Client: How does a small helical binder grip a site where greasy side chains lie among acidic ones? The target is a carrier domain-containing protein from Saccharothrix.

Target sequence: MQPNRVPWPAEFEEVLGAHLVERPAPGALAPDLDLEGAGVDSVTVIGLMVDLEDRFSFTFPDELLTTNTFATPGNLWKAIDSQLP

Starting binder: SEEEREEIRELYRFIYEKREFNFNIEEVLVVIKILKLLRRKKSASIDMIKRLIREDLPDIDDEILEQMANEIYEVYLELSQ

Predicted structure:
């Protein structure tokens, strides 16, 4: 079996997983998971943004505040990673 | 700065507690963007907010636009206290 490889650090899974209806096992968070279907809705998205900005010490620029950014874990991490040094 | 990030977190927390909104994700993201702008400018009017909303959501229903603008203005005033 191939080892589980994800494009993001464990801290990303910890924060995002806490906002999902069913928290995935470590390494099981799929890059193409439909986040809205998994529990990230208009109510929870704000808390997710706050927790991510706090954990990774950044602020989402206006250009990235789009539904595409929050559609999947892959999109979300790519947006965050683009803001890190 | 860290102070700016703390102010943004306070803004998000305040919006979260006011979650009587029945907005979709796209609309909530626009609310956040506009409130961040209004706090930087330190001024707001309902008409200005409506224009900002339409720039991002040009096909928005008029009733939702009114509700959204009123909620944004109300939150802005509360956070400015």

Consultant: It has to cover the nonpolar surface without stranding charges away from water or a partner. Every structure and binding effect here is inferred by computation, and none is measured.

Client: Take L29V. In the binder's second helix, Leu29 rests against target Leu65, Thr66 and Phe70.

Consultant: That gives a large predicted loss, and the model finds no reliable docking position. Valine is shorter and less suited to helices, so it probably cannot fill this hydrophobic patch.

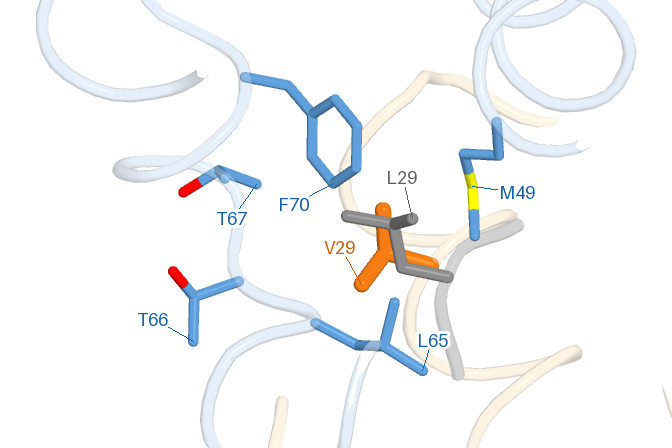
L29V near target Leu65, Thr66 and Phe70, with the old side chain gray, the new one orange and target residues blue. These views use one predicted model apiece and draw its polar contacts as dashes; a bond that most other predictions lack is treated as absent in the text.

Client: And Y12H, in the first helix? Tyr12 covers target Ile46, Met49, Val50 and Glu53, hydrogen-bonding to the last.

Consultant: It ranks higher and becomes the incumbent, the design to beat. His12 meets target Ile46, Gly47 and Val50, while binder Ile32 also reaches Ile46. The smaller ring may let the helices settle better, despite the lost hydrogen bond.

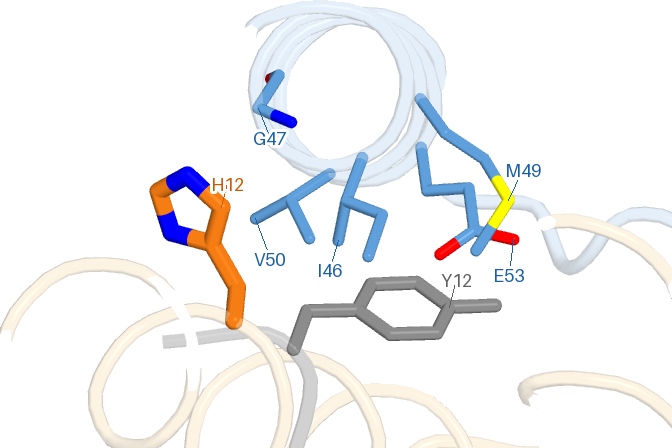
Y12H with target Ile46, Gly47, Met49, Val50 and Glu53.

Client: What about E26Y+L29Y? Glu26 touches target Thr67, beside Leu29's patch.

Consultant: This candidate is predicted to bind much more weakly. Tyr26 has no lasting contact, while Tyr29 keeps the patch and adds target Val45 and Thr67. Binder Arg9 loses its salt bridge to target Asp54. A bulky ring may shift the binder, though either mutation could be responsible.

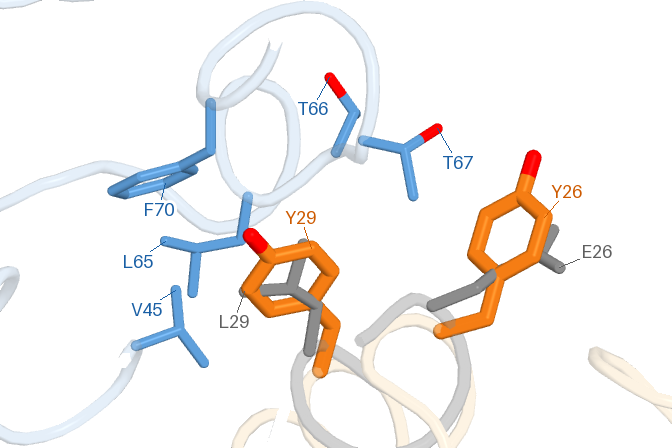
E26Y+L29Y with target Val45, Leu65, Thr66, Thr67 and Phe70.

Client: F23Y+N24H changes the loop between those helices. Phe23's backbone hydrogen-bonds to target Ser42, which Asn24 only grazes.

Consultant: The predicted effect is negative. Both contacts persist, but binder His12 loses target Ile46, and binder Ile25 loses target Glu36. Perhaps the altered loop repositions its neighbours.

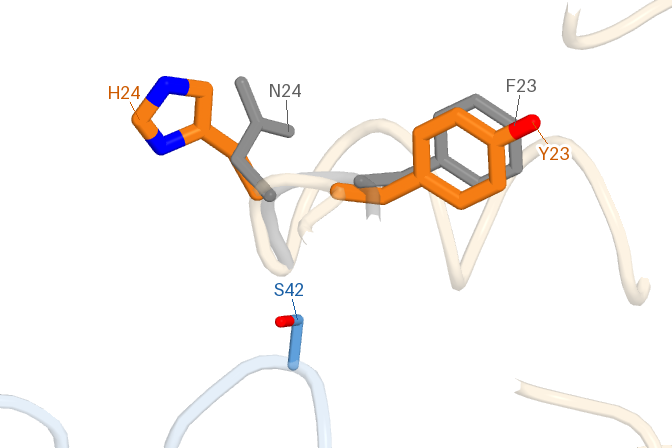
F23Y+N24H with target Ser42.

Client: How does L29K fare, replacing the leucine against target Leu65, Thr66 and Phe70?

Consultant: It ranks far lower, and the binder docks differently. Lys29 merely brushes target Asp62, Glu63, Leu65 and Thr66. Burying a charge in that patch is probably too costly, even with acids nearby.

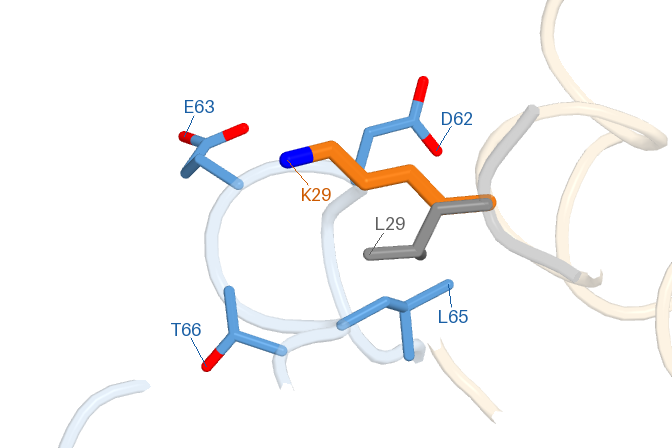
L29K with target Asp62, Glu63, Leu65 and Thr66, the old binder overlaid on the new pose.

Client: Consider S1L+H12L. Ser1, at the binder's tip, skims target Thr59, and His12 meets target Ile46, Gly47 and Val50.

Consultant: The ranking hardly moves, so the incumbent stays. Leu1 finds no stable partner, Leu12 lies against target Met49, and binder Arg13 forms a salt bridge with target Asp54. Position 12 apparently accepts a medium-sized side chain without a ring.

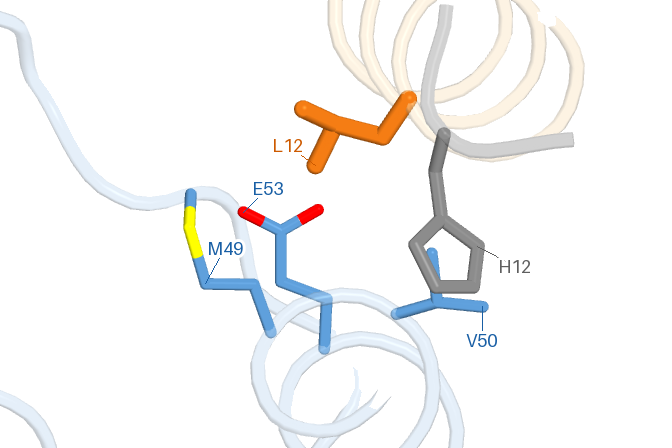
H12L with target Met49, Val50 and Glu53, the old binder overlaid on the new pose.

Client: And I8K+R9F, in the first helix? Ile8 touches target Met49, while Arg9 touches target Val50 and pairs with Asp54.

Consultant: By the model, it is less likely to bind. Lys8 takes over both of Arg9's partners, Phe9 has no persistent contact, and binder Arg5 leaves target Ser57 and Phe58. Relocating the charge may pull the helix out of position.

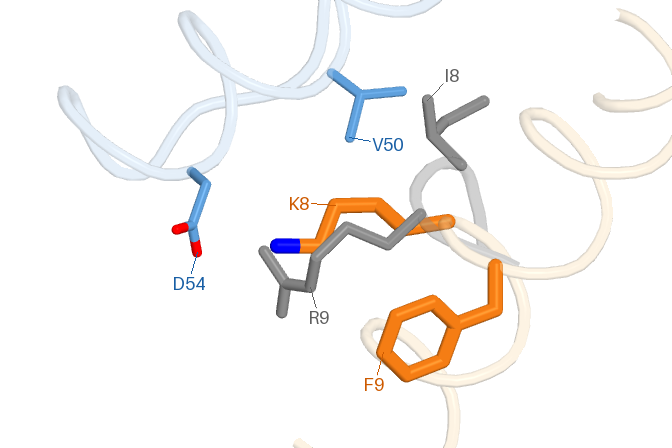
I8K+R9F with target Val50 and Asp54, the old binder overlaid on the new pose.

Client: R5W+R9L replaces that same Arg9 along with Arg5, which touches target Glu53, Ser57 and Phe58 and hydrogen-bonds to Ser57's backbone.

Consultant: The prediction is essentially unchanged, and neither mutation is kept. Trp5 lies against target Ser57 and Phe58, bonding to the latter's backbone. Leu9 touches target Asp54 without a salt bridge. That charge pair seems dispensable here, perhaps because tryptophan compensates.

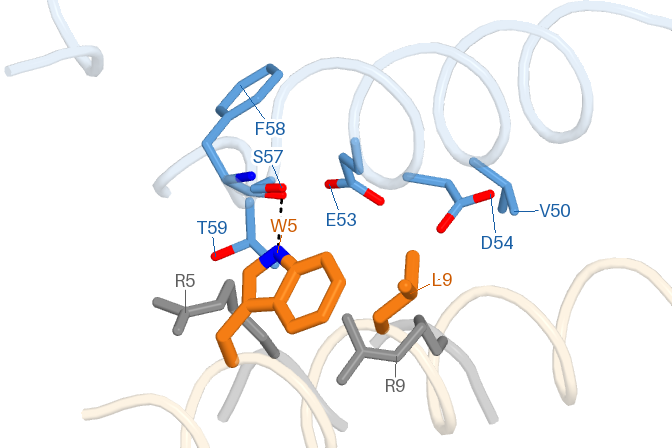
R5W+R9L with target Val50, Glu53, Asp54, Ser57, Phe58 and Thr59, the old binder overlaid on the new pose.

Client: What of I8T+K36R? Ile8 touches target Met49. Lys36, in the second helix, bonds to target Phe60's backbone and pairs with Asp62.

Consultant: That brings a predicted gain, and both mutations enter the incumbent. Arg36 keeps both interactions, Thr8 meets target Thr59, and binder Arg9 gains a hydrogen bond to target Phe58's backbone. Arginine's broad charged group may span its partners better, or threonine may reseat the first helix. Their contributions cannot be separated.

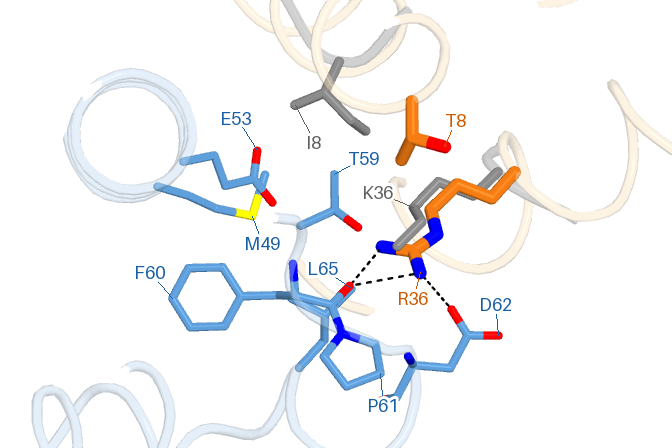
I8T+K36R with target Met49, Glu53, Thr59, Phe60, Asp62 and neighbours.

Client: Then R9K+R36S? Arg9 now touches target Glu53, Ser57 and Thr59, pairs with Asp54 and bonds to Phe58's backbone. Arg36 holds target Phe60 and Asp62.

Consultant: It ranks about level, leaving the incumbent in place. Lys9 keeps the salt bridge but loses the backbone bond. Ser36 scarcely reaches target Asp62, but binder Arg40, a turn along, pairs with that acid and may make up the difference.

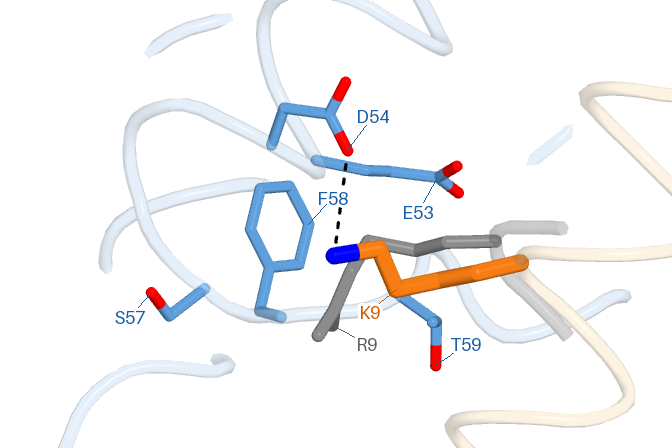
R9K with target Glu53, Asp54, Ser57, Phe58 and Thr59.

Client: V75I+S80Q sits in the binder's fourth helix, where neither residue has a lasting target contact.

Consultant: The candidate is predicted to bind more tightly, and both mutations carry forward. The new residues also stay off the target, so contacts don't explain this. Better internal packing or helix stability is possible.

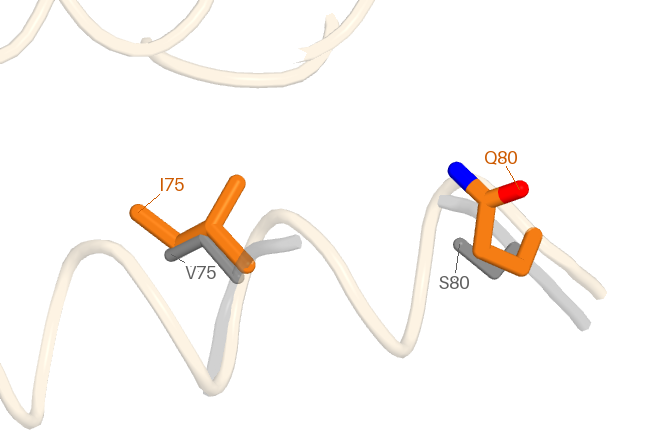
V75I+S80Q, with no target residue near enough to draw.

Client: What does I32V do? Ile32, in the second helix, sits against target Ile46 and Met49.

Consultant: There is no appreciable predicted change, so isoleucine stays. Val32 keeps both partners and adds target Leu65, although binder Phe21 loses target Ile46. This spot seems to tolerate a slightly smaller hydrophobic group.

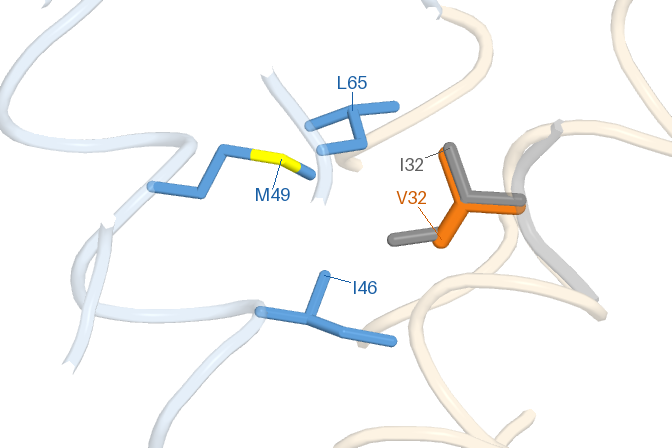
I32V with target Ile46, Met49 and Leu65.

Client: And R9K+I15L, both in the first helix? Arg9 touches target Glu53, Ser57 and Thr59 and bonds to Phe58's backbone. Ile15 just grazes target Ile46.

Consultant: The result is a predicted loss. Lys9 pairs with target Asp54 and touches Thr59, and Leu15 settles against target Ile46. However, binder Arg13 loses target Val50, and binder Arg19 loses its bond to target Val43's backbone. R9K appeared in a level candidate earlier, so Leu15 or the combination may be the cause.

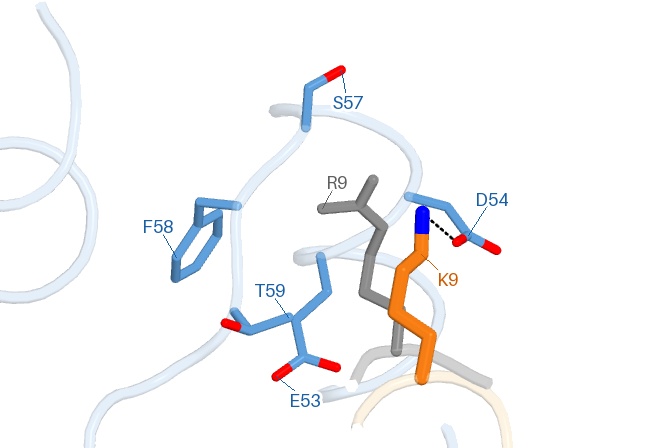
R9K with target Glu53, Asp54, Ser57, Phe58 and Thr59.

Client: How about F23Y+V28T? Phe23 makes the backbone bond to target Ser42, and Val28, in the second helix, touches target Ile46.

Consultant: It ranks lower. Both contacts survive, so they offer little explanation. Each mutation adds a hydroxyl to a nonpolar position, which could be costly if buried.

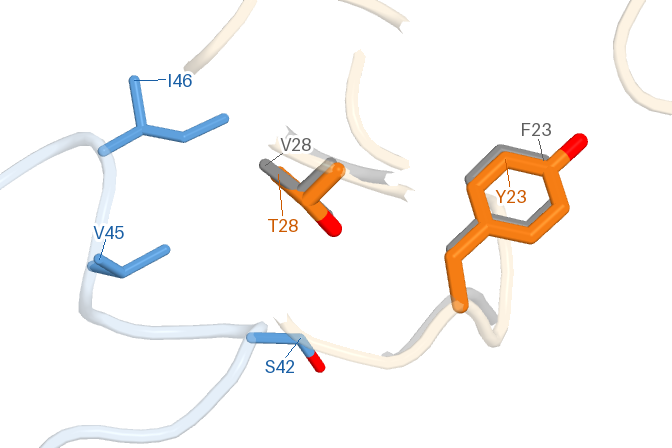
F23Y+V28T with target Ser42, Val45 and Ile46.

Client: F23R+N24D puts charges in the loop, where Phe23 bonds to target Ser42 and Asn24 brushes it.

Consultant: The predicted effect is strongly negative. The Ser42 contacts remain, but binder Phe21 moves from target Ile46 to Val43, and binder Arg9 loses its bond to target Phe58. Phenylalanine may brace the loop, although position 23 never changes alone.

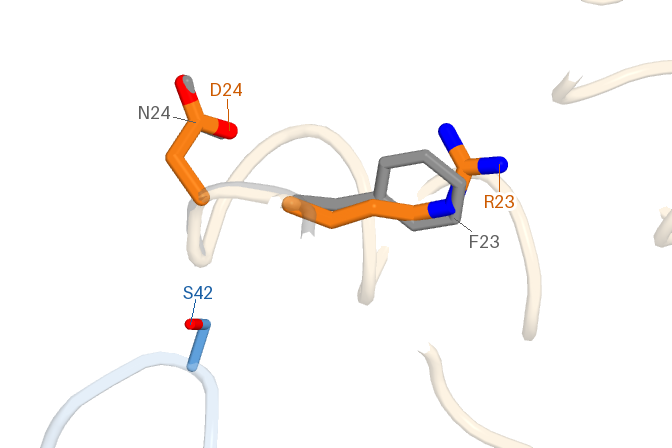
F23R+N24D with target Ser42.

Client: And R19L+R40Y? In the loop, Arg19 bonds to target Val43's backbone. In the second helix, Arg40 pairs with target Asp62.

Consultant: It is about as likely to bind, by the model, and is not adopted. Leu19 skims target Ile46, Tyr40 has no stable contact, and binder Asn22 gains a hydrogen bond to target Ser42. Binder Arg36 remains, which may make Arg40 expendable.

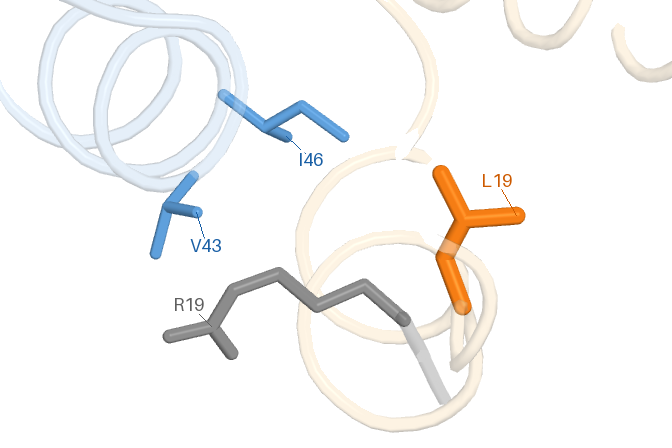
R19L with target Val43 and Ile46.

Client: Which design comes out on top?

Consultant: The incumbent carrying I8T+Y12H+K36R+V75I+S80Q. It ranks far above the start, with a confidently predicted interface.

Final binder: SEEEREETRELHRFIYEKREFNFNIEEVLVVIKILRLLRRKKSASIDMIKRLIREDLPDIDDEILEQMANEIYEIYLELQQ

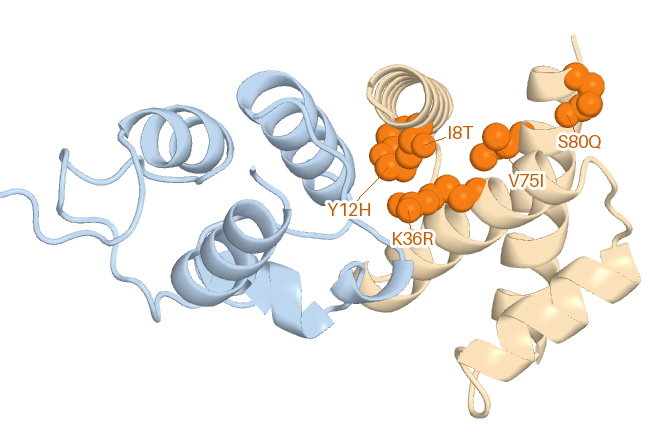
The whole final complex, with the target pale blue, the binder pale orange and side chains that differ from the start as orange spheres.

Client: So what does this target want from a binder?

Consultant: The predictions favor a hydrophobic centre with polar edges. The clearest preference is binder Leu29 against target Leu65, Thr66 and Phe70. Binder Tyr16, Phe21, Val28 and Ile32 surround target Ile46, and valine also serves at 32. At binder position 12, near target Met49, histidine outranks tyrosine, and leucine appears comparable to histidine.

At the edges, the favored design sets Arg13 against target Asp54, Arg36 and Arg40 against target Asp62, and Thr8 and Arg9 beside target Thr59. Several of these arginines look replaceable when other contacts compensate.

The predictions argue against shortening or charging binder position 29. With less certainty, because the mutations come in pairs, they also disfavor tyrosine there, a hydroxyl at 28, and polar or charged replacements for Phe23 in the loop that meets target Ser42.